Side-chain replacements in a nanobody directed at an HsdR N-terminal domain

The target was a type I restriction enzyme HsdR N-terminal domain-containing protein from Bacillota, and the sequence used may represent a single domain. Its site comprised parts of several strands and adjoining loops, including the end of the chain.

Target sequence: NETGDIIDTLSGISLKDTPEERVRQRFIGILQTDYGYAKANIAREVPVQQGSKILLSTDEAEIRADIVVYANKKACLERDQGNILFVVECKKPTVTEGYTQLVSYINNTSAIGGVWTNGEGMYVYKKRNGGEIGLDEILTLPRY

Starting nanobody: EVQLVESGGGLVQAGGSLRLSCVASGITSDDNLLAWYRQPPGNERDWVATIFRDGTNYADSVKGRFTVSRDNAKNTLYLQMNSLEPEDTATYYCWDFQRDIWGQGTLVTVSS

Backbone model:
């Protein structure tokens, strides 16, 4: 669909077709085909919580992770922040920022790592040892 | 400094079995994502199997023949390899995602 709408492959619903959503949907596909993650473990546009409080941006909008990969289907259905494998930050091709958002998502959840992608490449990060703030870039995203 | 040491490789006839071990010098838990990869001679390193918490998964080429498991009390990751084929010949490496460390590898040679 090149005009109007794009289909969310996870839910089957129609979404506005934007460059960022194209990146998001393509990467959801890559996670399944190239890395073996089950569709049932993947969620889109997940609010990020610290404890029971949903984190908000400076303009009071909910902060949402673009893609979350949960450790299993139950965790995904329940949106269990205590059982996340990794989070993904998707940007449209012309955008190069987003590292700070990814750090915040990983450090506020149980995620063990994360991915940043703008559709042309991907950068994989792991949580630093000992709970230090920040991330270390690594070469390999685990297959699962 | 945590290190991973693989062992259990060797020469085996097609149809045979081997069990590989990967011993970590530091504590491992269910929260560590651990994986086996292999590098066939003259080829790139390929994914074999992953274990994370209660979940495991396998490359299609090894499903039903290989089983990954861990013993956190011994800080050891295992790969049970059954019904081995010559195509399984490779150096096998274990990987700890959170620490981003690889072992030095153990060679498995499957002869026909």
């Amino acid at each position: 669909n090149e005009t109007g709408d794009i289909i969310d492959t996870l839910s089957g619903i129609s979404l506005k077709d934007t460059p960022e959503e194209r990146v998001r949907q393509r990467f959801i596909g890559i996670l399944q085909t190239d890395y073996g993650y089950a569709k049932a473990n993947i969620a889109r546009e997940v609010p990020v919580q610290q404890g029971s409080k949903i984190l908000l941006s400076t303009d009071e909008a909910e902060i949402r992770a673009d893609i979350v990969v949960y450790a299993n289907k139950k965790a995904c259905l329940e949106r269990d922040q205590g059982n996340i494998l990794f989070v993904v930050e998707c940007k449209k091709p012309t955008v190069t920022e987003g590292y700070t958002q990814l750090v915040s998502y990983i450090n506020n959840t149980s995620a063990i790592g994360g991915v940043w992608t703008n559709g042309e490449g991907m950068y994989v990060y792991k949580k630093r040892n000992g709970g230090e703030i920040g991330l270390d870039e690594i070469l390999t995203l685990p297959r699962y | 400094e945590v290190q991973l040491v693989e062992s259990g490789g060797g020469l085996v006839q097609a149809g045979g079995s081997l069990r590989l071990s990967c011993v970590a010098s530091g504590i491992t838990s269910d929260d560590n994502l651990l994986a086996w990869y292999r590098q066939p001679p003259g080829n790139e390193r390929d994914w074999v199997a992953t274990i994370f918490r209660d979940g495991t998964n396998y490359a299609d080429s090894v499903k039903g023949r290989f089983t990954v498991s861990r013993d956190n009390a011994k800080n050891t990751l295992y790969l049970q390899m059954n019904s081995l084929e010559p195509e399984d010949t490779a150096t096998y490496y274990c990987w700890d995602f959170q620490r981003d460390i690889w072992g030095q590898g153990t060679l498995v040679t499957v002869s026909s």

All structures and binding outcomes were computed rather than measured. Numbering ran sequentially along each chain, not by an antibody scheme, and residues below are the binder's unless marked as the target's.

In the starting model, L33 of CDR1 and F97 of CDR3 lay against target I112 and P142. F52 of CDR2 covered target A71, L85 and I112, while W47 and T50 met target R143 and Y144. Each design made replacements in the baseline, the best sequence up to that point.

For predicted binding, F97D with D100M was very harmful. F97 had rested among target I112, G113, K126, I138 and P142, and D100 against target K126 and I138. The variant could not be placed reliably. A charge probably suited the largely nonpolar surroundings of F97 poorly, although the two effects were not separated.

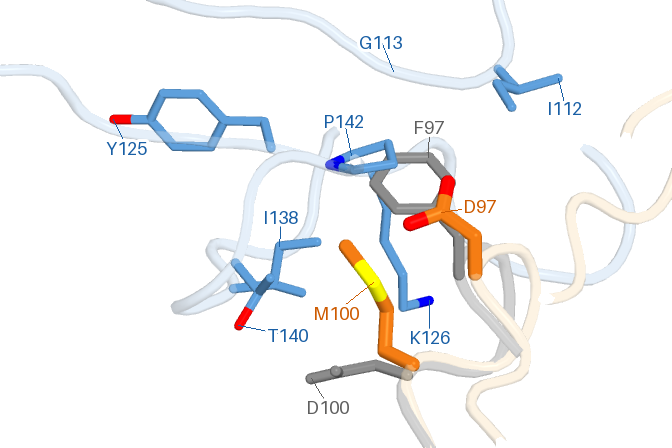
F97D and D100M laid onto the baseline pose near target I112, K126, I138 and P142, with old side chains gray, new ones orange and target residues blue. Dashes in these pictures mark polar contacts in a single prediction; some don't hold up in repeat predictions, and the text doesn't count them.

R53N with G55N likely favored complex formation, and this design became the baseline. Position 53 lost its hydrogen bond to target N83, and N57 its bond to the target Y144 backbone. However, where glycine had only grazed target Y144, N55 lay against target A71 and hydrogen-bonded to target N72. Q98 also gained a bond to the target K127 backbone. The new polar contacts may have outweighed the losses.

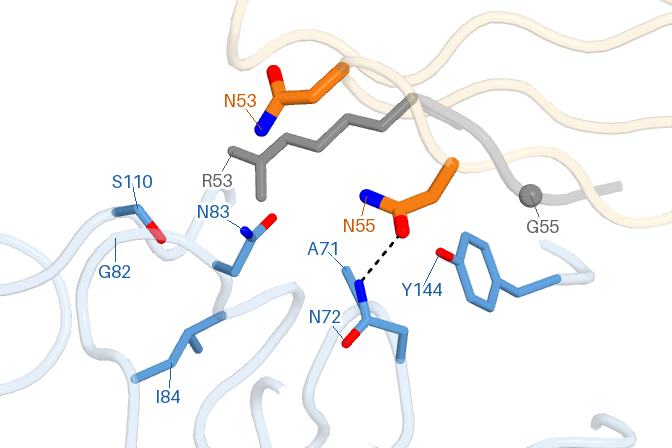
R53N and G55N beside target A71, N72, G82 and N83.

The W95Y and Q98Y variant was predicted to be less able to bind. The smaller ring at position 95 nearly lost contact with target P142. Y98 kept its backbone bond to target K126, but traded hydrogen bonds to target K127 and N129 for packing against them and a bond to the target R128 backbone. Either change could have been responsible.

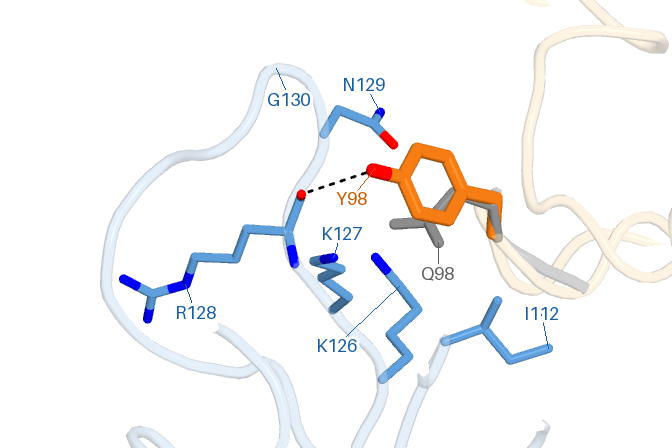
Q98Y beside target K126, K127, R128 and N129.

Judged against the baseline, N55K with F97Y conferred greatly diminished predicted binding. N55 had bonded to target N72, and F97 had nestled against target F86, I112, K126, I138 and P142. No dependable arrangement emerged for the variant. A hydroxyl may have been costly to bury in that hydrophobic patch, and lysine may have been a poor substitute for the short amide.

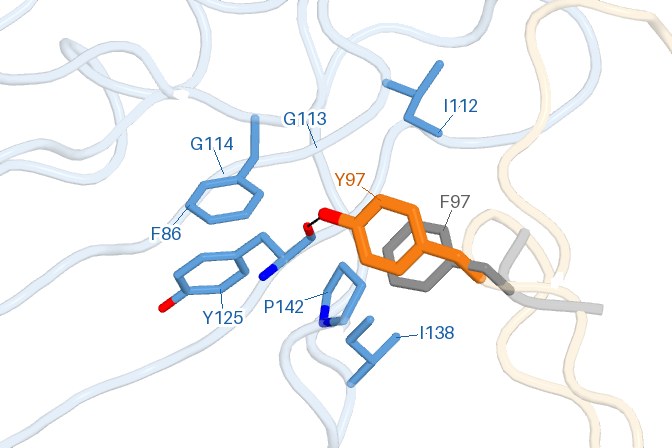
F97Y among target F86, I112, I138 and P142.

Set against D31N with F52S, the baseline was expected to be by far the better binder. D31 had only brushed target S110 and I112, whereas F52 had covered target A71, I84, L85 and I112. Loss of the ring seemed the likelier cause, but the variant's position was too uncertain to confirm this.

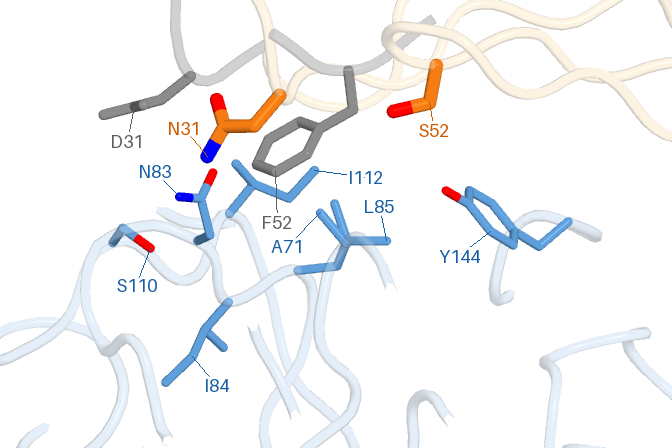
F52S and D31N near target A71, L85, S110 and I112.

For modelled binding, N53R with N57H was beneficial, and both were carried forward. The restored arginine hydrogen-bonded to target N83 and the target G82 backbone, residues that the shorter asparagine had scarcely reached. H57 kept the packing against target Y144, while Q98 gained contact with target I112 and lost its bond to target K127. Arginine's reach offered a plausible explanation, suggesting that its earlier removal had not been what helped.

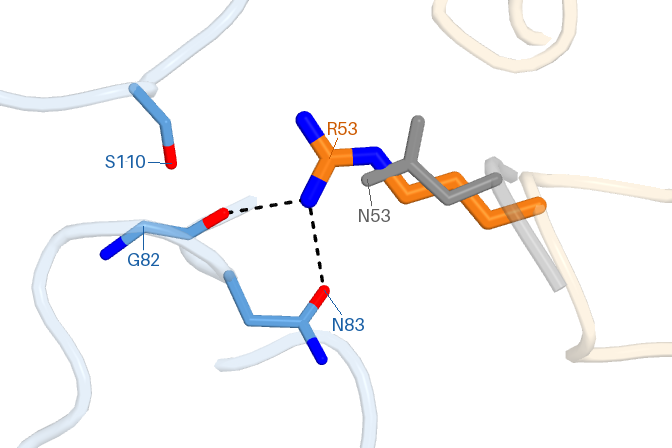
N53R beside target G82, N83 and S110.

N55Y with R99G likely left complex formation about unchanged, so the baseline stood. Y55 preserved the contact with target A71 and the bond to target N72, adding one to target N83. Glycine removed the faint contacts of R99 with target K126 and N129. The extra hydrogen bond brought no evident net advantage.

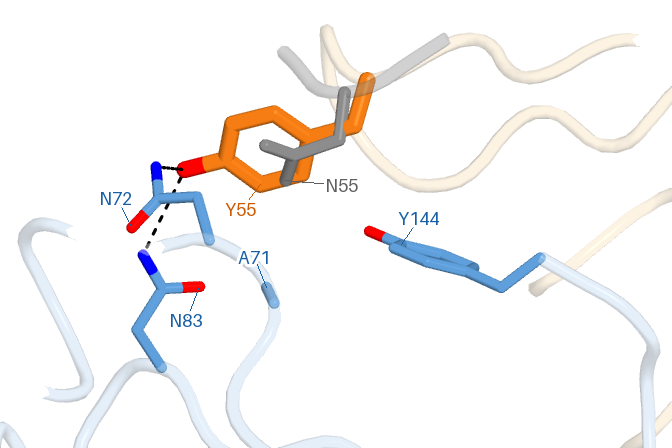
N55Y beside target A71, N72 and N83.

The T50Y and N55S variant was computed to be much less able to bind. T50 had hydrogen-bonded to the target R143 backbone and lain against target Y144, while N55 had engaged target A71 and N72. The model found no convincing fit. Tyrosine may have crowded the target's tail, and serine may have fallen short of target N72.

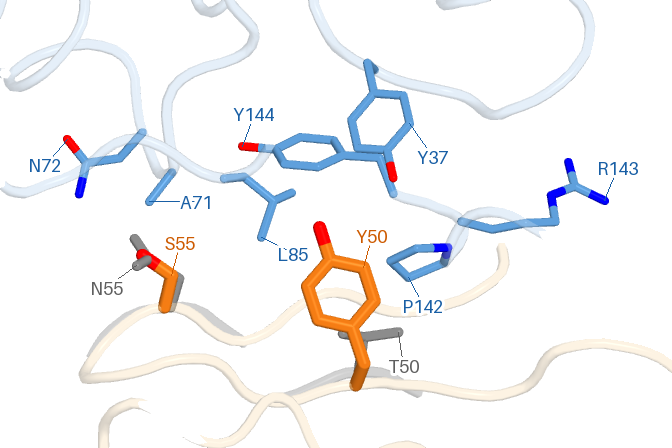
T50Y and N55S near target A71, N72, R143 and Y144.

Relative to the baseline, F52Y with H57V conferred diminished predicted binding. Y52 stayed on target A71 and L85 but lost target I112. V57 still touched target Y144, and N55 left target A71 and N72 to bond with that same tyrosine. This rearrangement of CDR2 contacts may have been the cost, although it could not be assigned to either replacement.

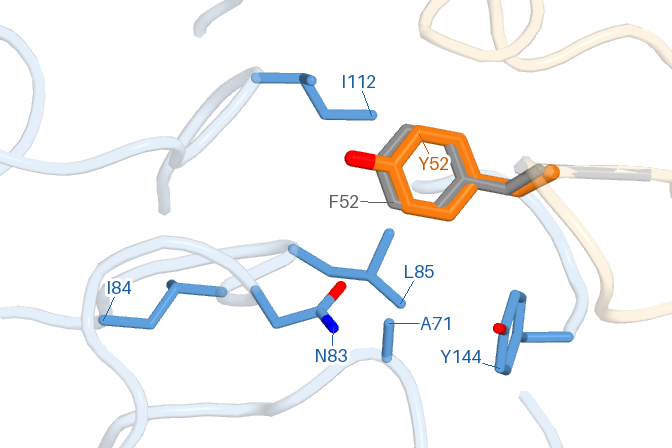
F52Y near target A71, L85, I112 and Y144.

With N55I and R99Y, the baseline was expected to be roughly matched as a binder, and it was retained. Isoleucine kept contact with target A71 but could not hydrogen-bond to target N72. Y99 settled against target N129, which arginine had only skimmed, and the Q98 backbone gained a bond there, while F52 lost target I112. Gains and losses may have cancelled.

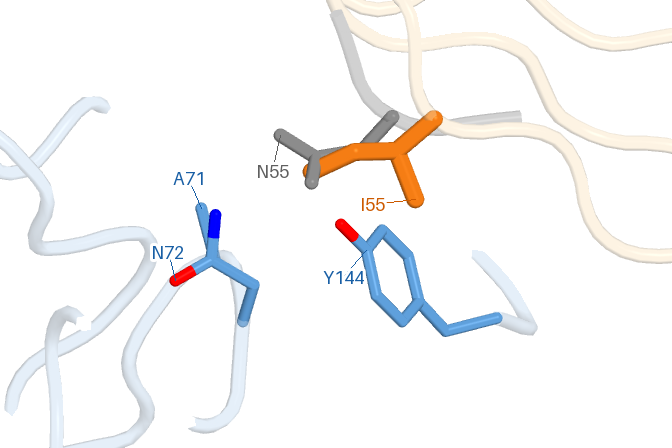
N55I beside target A71, N72 and Y144.

For computed binding, T50N with F52P was severely harmful. T50 had held target R143 and Y144, and F52 had covered target A71, L85 and I112. The variant had no trustworthy placement. Proline removed the aromatic surface and may have distorted the backbone, while asparagine may not have fitted where threonine did.

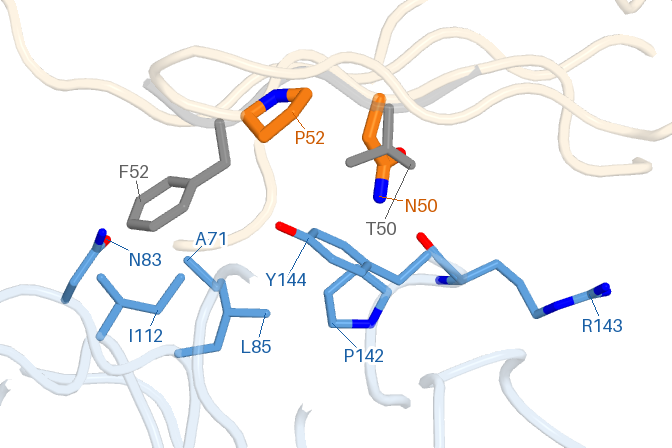
F52P and T50N laid onto the baseline pose near target A71, L85, I112, R143 and Y144.

F52Y with D54G likely made little difference to complex formation, and neither was kept. Here Y52 retained the contacts of phenylalanine with target A71, L85 and I112, consistent with the ring being what mattered. Neither aspartate nor glycine at position 54 engaged the target steadily. N55 lost target A71 and N72, while W95 gained target T140.

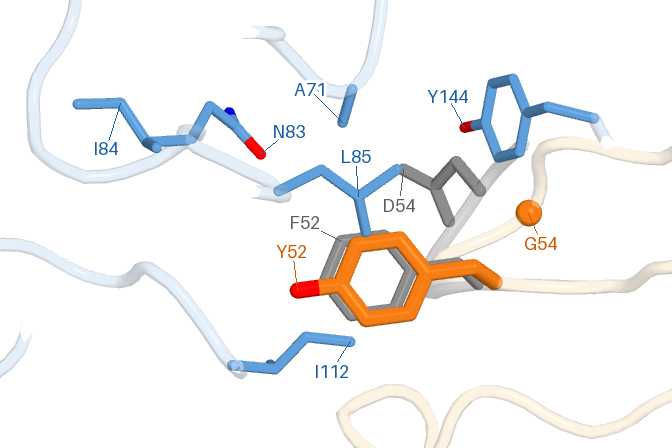
F52Y and D54G near target A71, L85 and I112.

The T50S and Q98Y variant was predicted to be far less able to bind. Serine preserved the contacts of threonine with target R143 and Y144. Y98 kept its backbone bond to target K126 but left target I112 for target K127, R128 and N129. L33 also lost target I112, gaining target Y144, and F97 lost target F86. Looser hydrophobic packing may have contributed, though the contacts did not fully explain so large a decline.

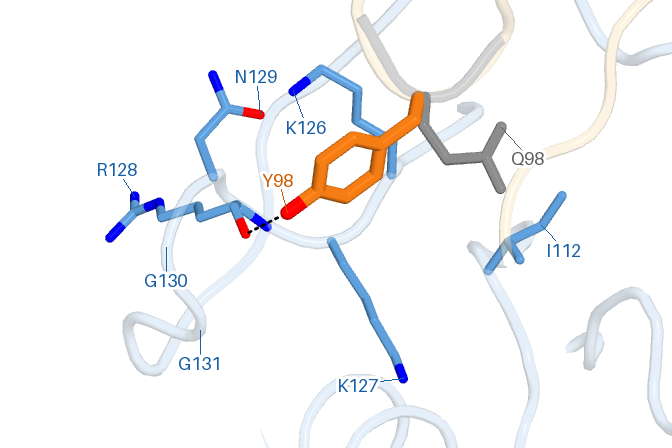
Q98Y near target I112, K126, K127, R128 and N129.

Judged against the baseline, F52Y with D54E conferred improved predicted binding, and this design took its place. Y52 again covered target A71, L85 and I112, while E54 made a hydrogen bond to target N72 that aspartate had not. The design differed from the F52Y and D54G variant only at position 54, which pointed to glutamate as the advantage. Its length probably let it reach target N72, and N55 kept its own contacts.

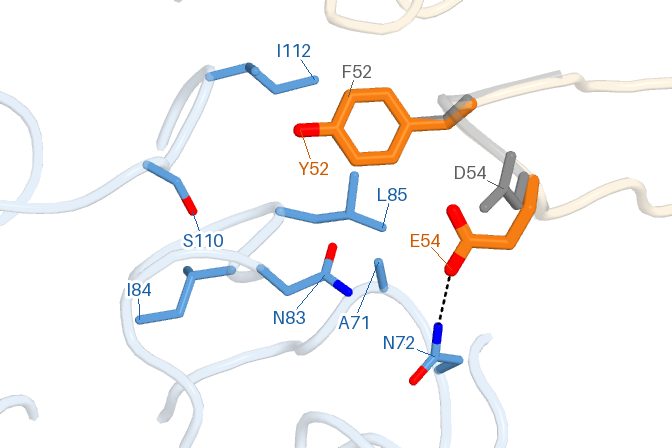
F52Y and D54E beside target A71, N72, L85 and I112.

Compared with N55G plus H57R, the baseline was expected to be much the better binder. Glycine gave up target A71 and N72. R57 stayed against target Y144 and added bonds to the backbones of target G36 and Y144, but Y52 shifted from target A71 to target Y144, which W47 lost. The new bonds apparently did not compensate for releasing the target loop.

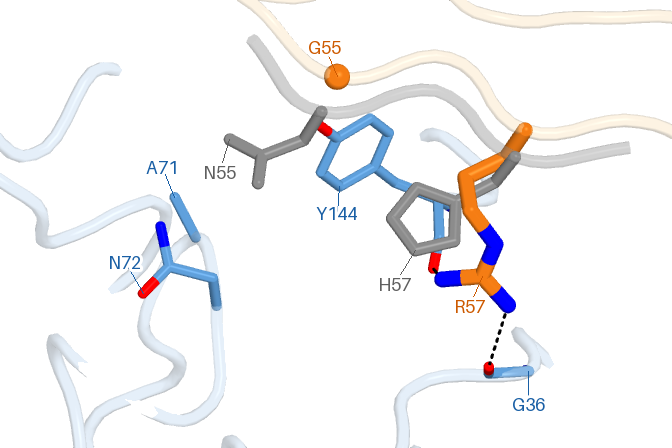
H57R and N55G near target G36, A71, N72 and Y144.

For predicted binding, N55S with H57W was strongly detrimental. N55 had engaged target A71 and N72, and H57 had leaned on target Y144, but the new complex could not be modelled with confidence. Tryptophan may have been too bulky, serine too short, or both.

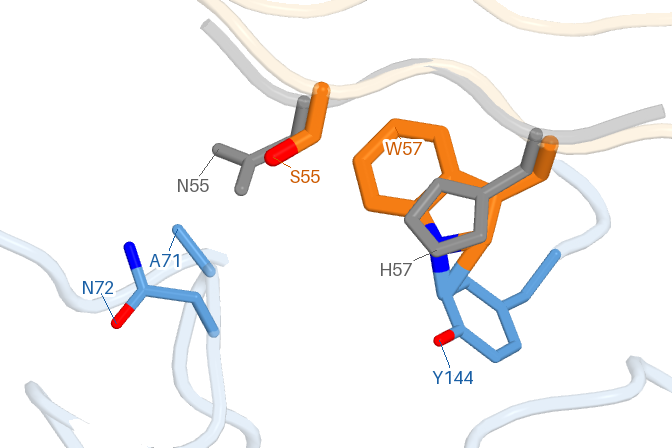
N55S and H57W near target A71, N72 and Y144.

Q98Y with R99D likely disfavored complex formation. Y98 retained the backbone bond to target K126 and reached target R128 and N129, but lost target I112. D99 formed a hydrogen bond to target N129 in place of arginine's glancing contact. As before, contacts added along this target loop seemed to offer little.

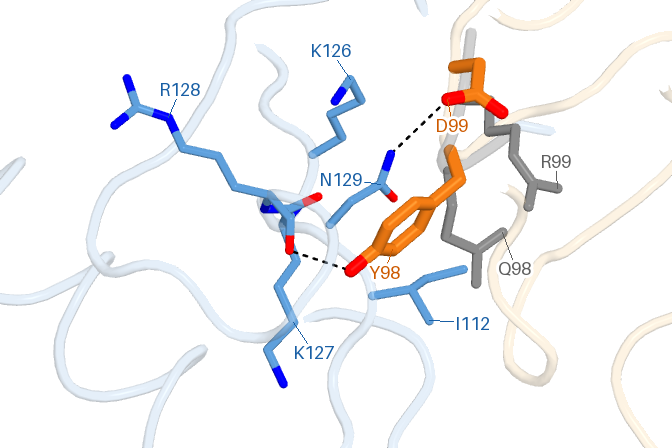
Q98Y and R99D beside target I112, K126, R128 and N129.

The F97L and D100Y variant was computed to be far less able to bind. F97 had spanned target F86, I112, G113, K126, I138 and P142, with D100 alongside on target K126 and I138. No reliable binding geometry was found. Leucine, although hydrophobic, may not have filled the space of the ring, and tyrosine may have crowded its edge.

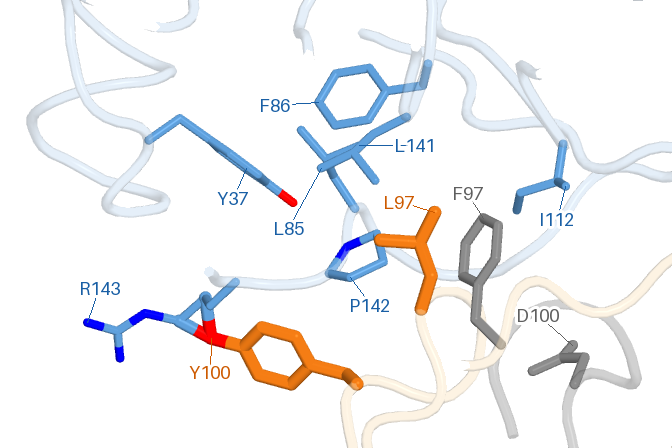
F97L and D100Y with target L85, F86, I112 and P142.

The best design overall was the one produced by F52Y with D54E, which also carried G55N and N57H. It was predicted to bind far better than the starting nanobody, with moderate confidence in the modelled interface.

Final nanobody: EVQLVESGGGLVQAGGSLRLSCVASGITSDDNLLAWYRQPPGNERDWVATIYRENTHYADSVKGRFTVSRDNAKNTLYLQMNSLEPEDTATYYCWDFQRDIWGQGTLVTVSS

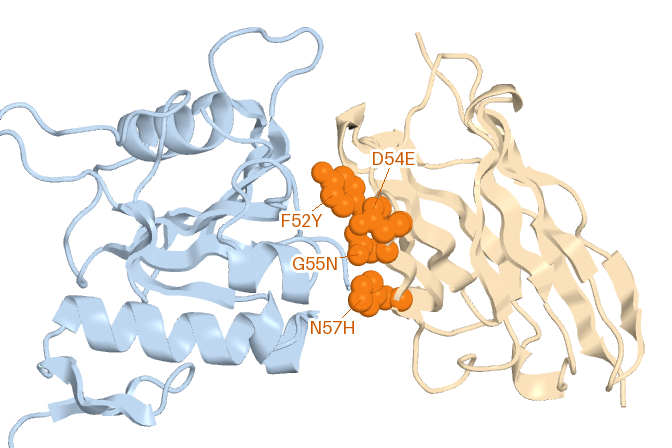
The whole final complex, with the target pale blue, the binder pale orange and side chains that differ from the start as orange spheres.

Taken together, the predictions favored aromatic cover of the hydrophobic surface around target L85, F86, I112, I138 and P142. This came from phenylalanine at position 97 and phenylalanine or tyrosine at position 52, supported by L33 and W95. At the target's tail, they favored W47, a compact threonine at position 50 bonding to the target R143 backbone, and a medium-sized residue such as histidine at position 57 against target Y144.

Around this core, the predictions favored polar side chains long enough to reach their partners: R53 for target G82 and N83, and E54 and N55 for target N72, with Q98 and D100 retained beside target K126. Position 55 also accommodated tyrosine or isoleucine, in designs that changed the peripheral R99 without net cost.

The predictions disfavored designs that replaced F97, removed the ring at position 52, altered T50, put tyrosine at position 98, shrank position 55 to glycine or serine, or placed valine, arginine or tryptophan at position 57. Because the replacements came in pairs, these cautions remained inferences. Additional hydrogen bonds appeared most useful when the central hydrophobic packing stayed in place.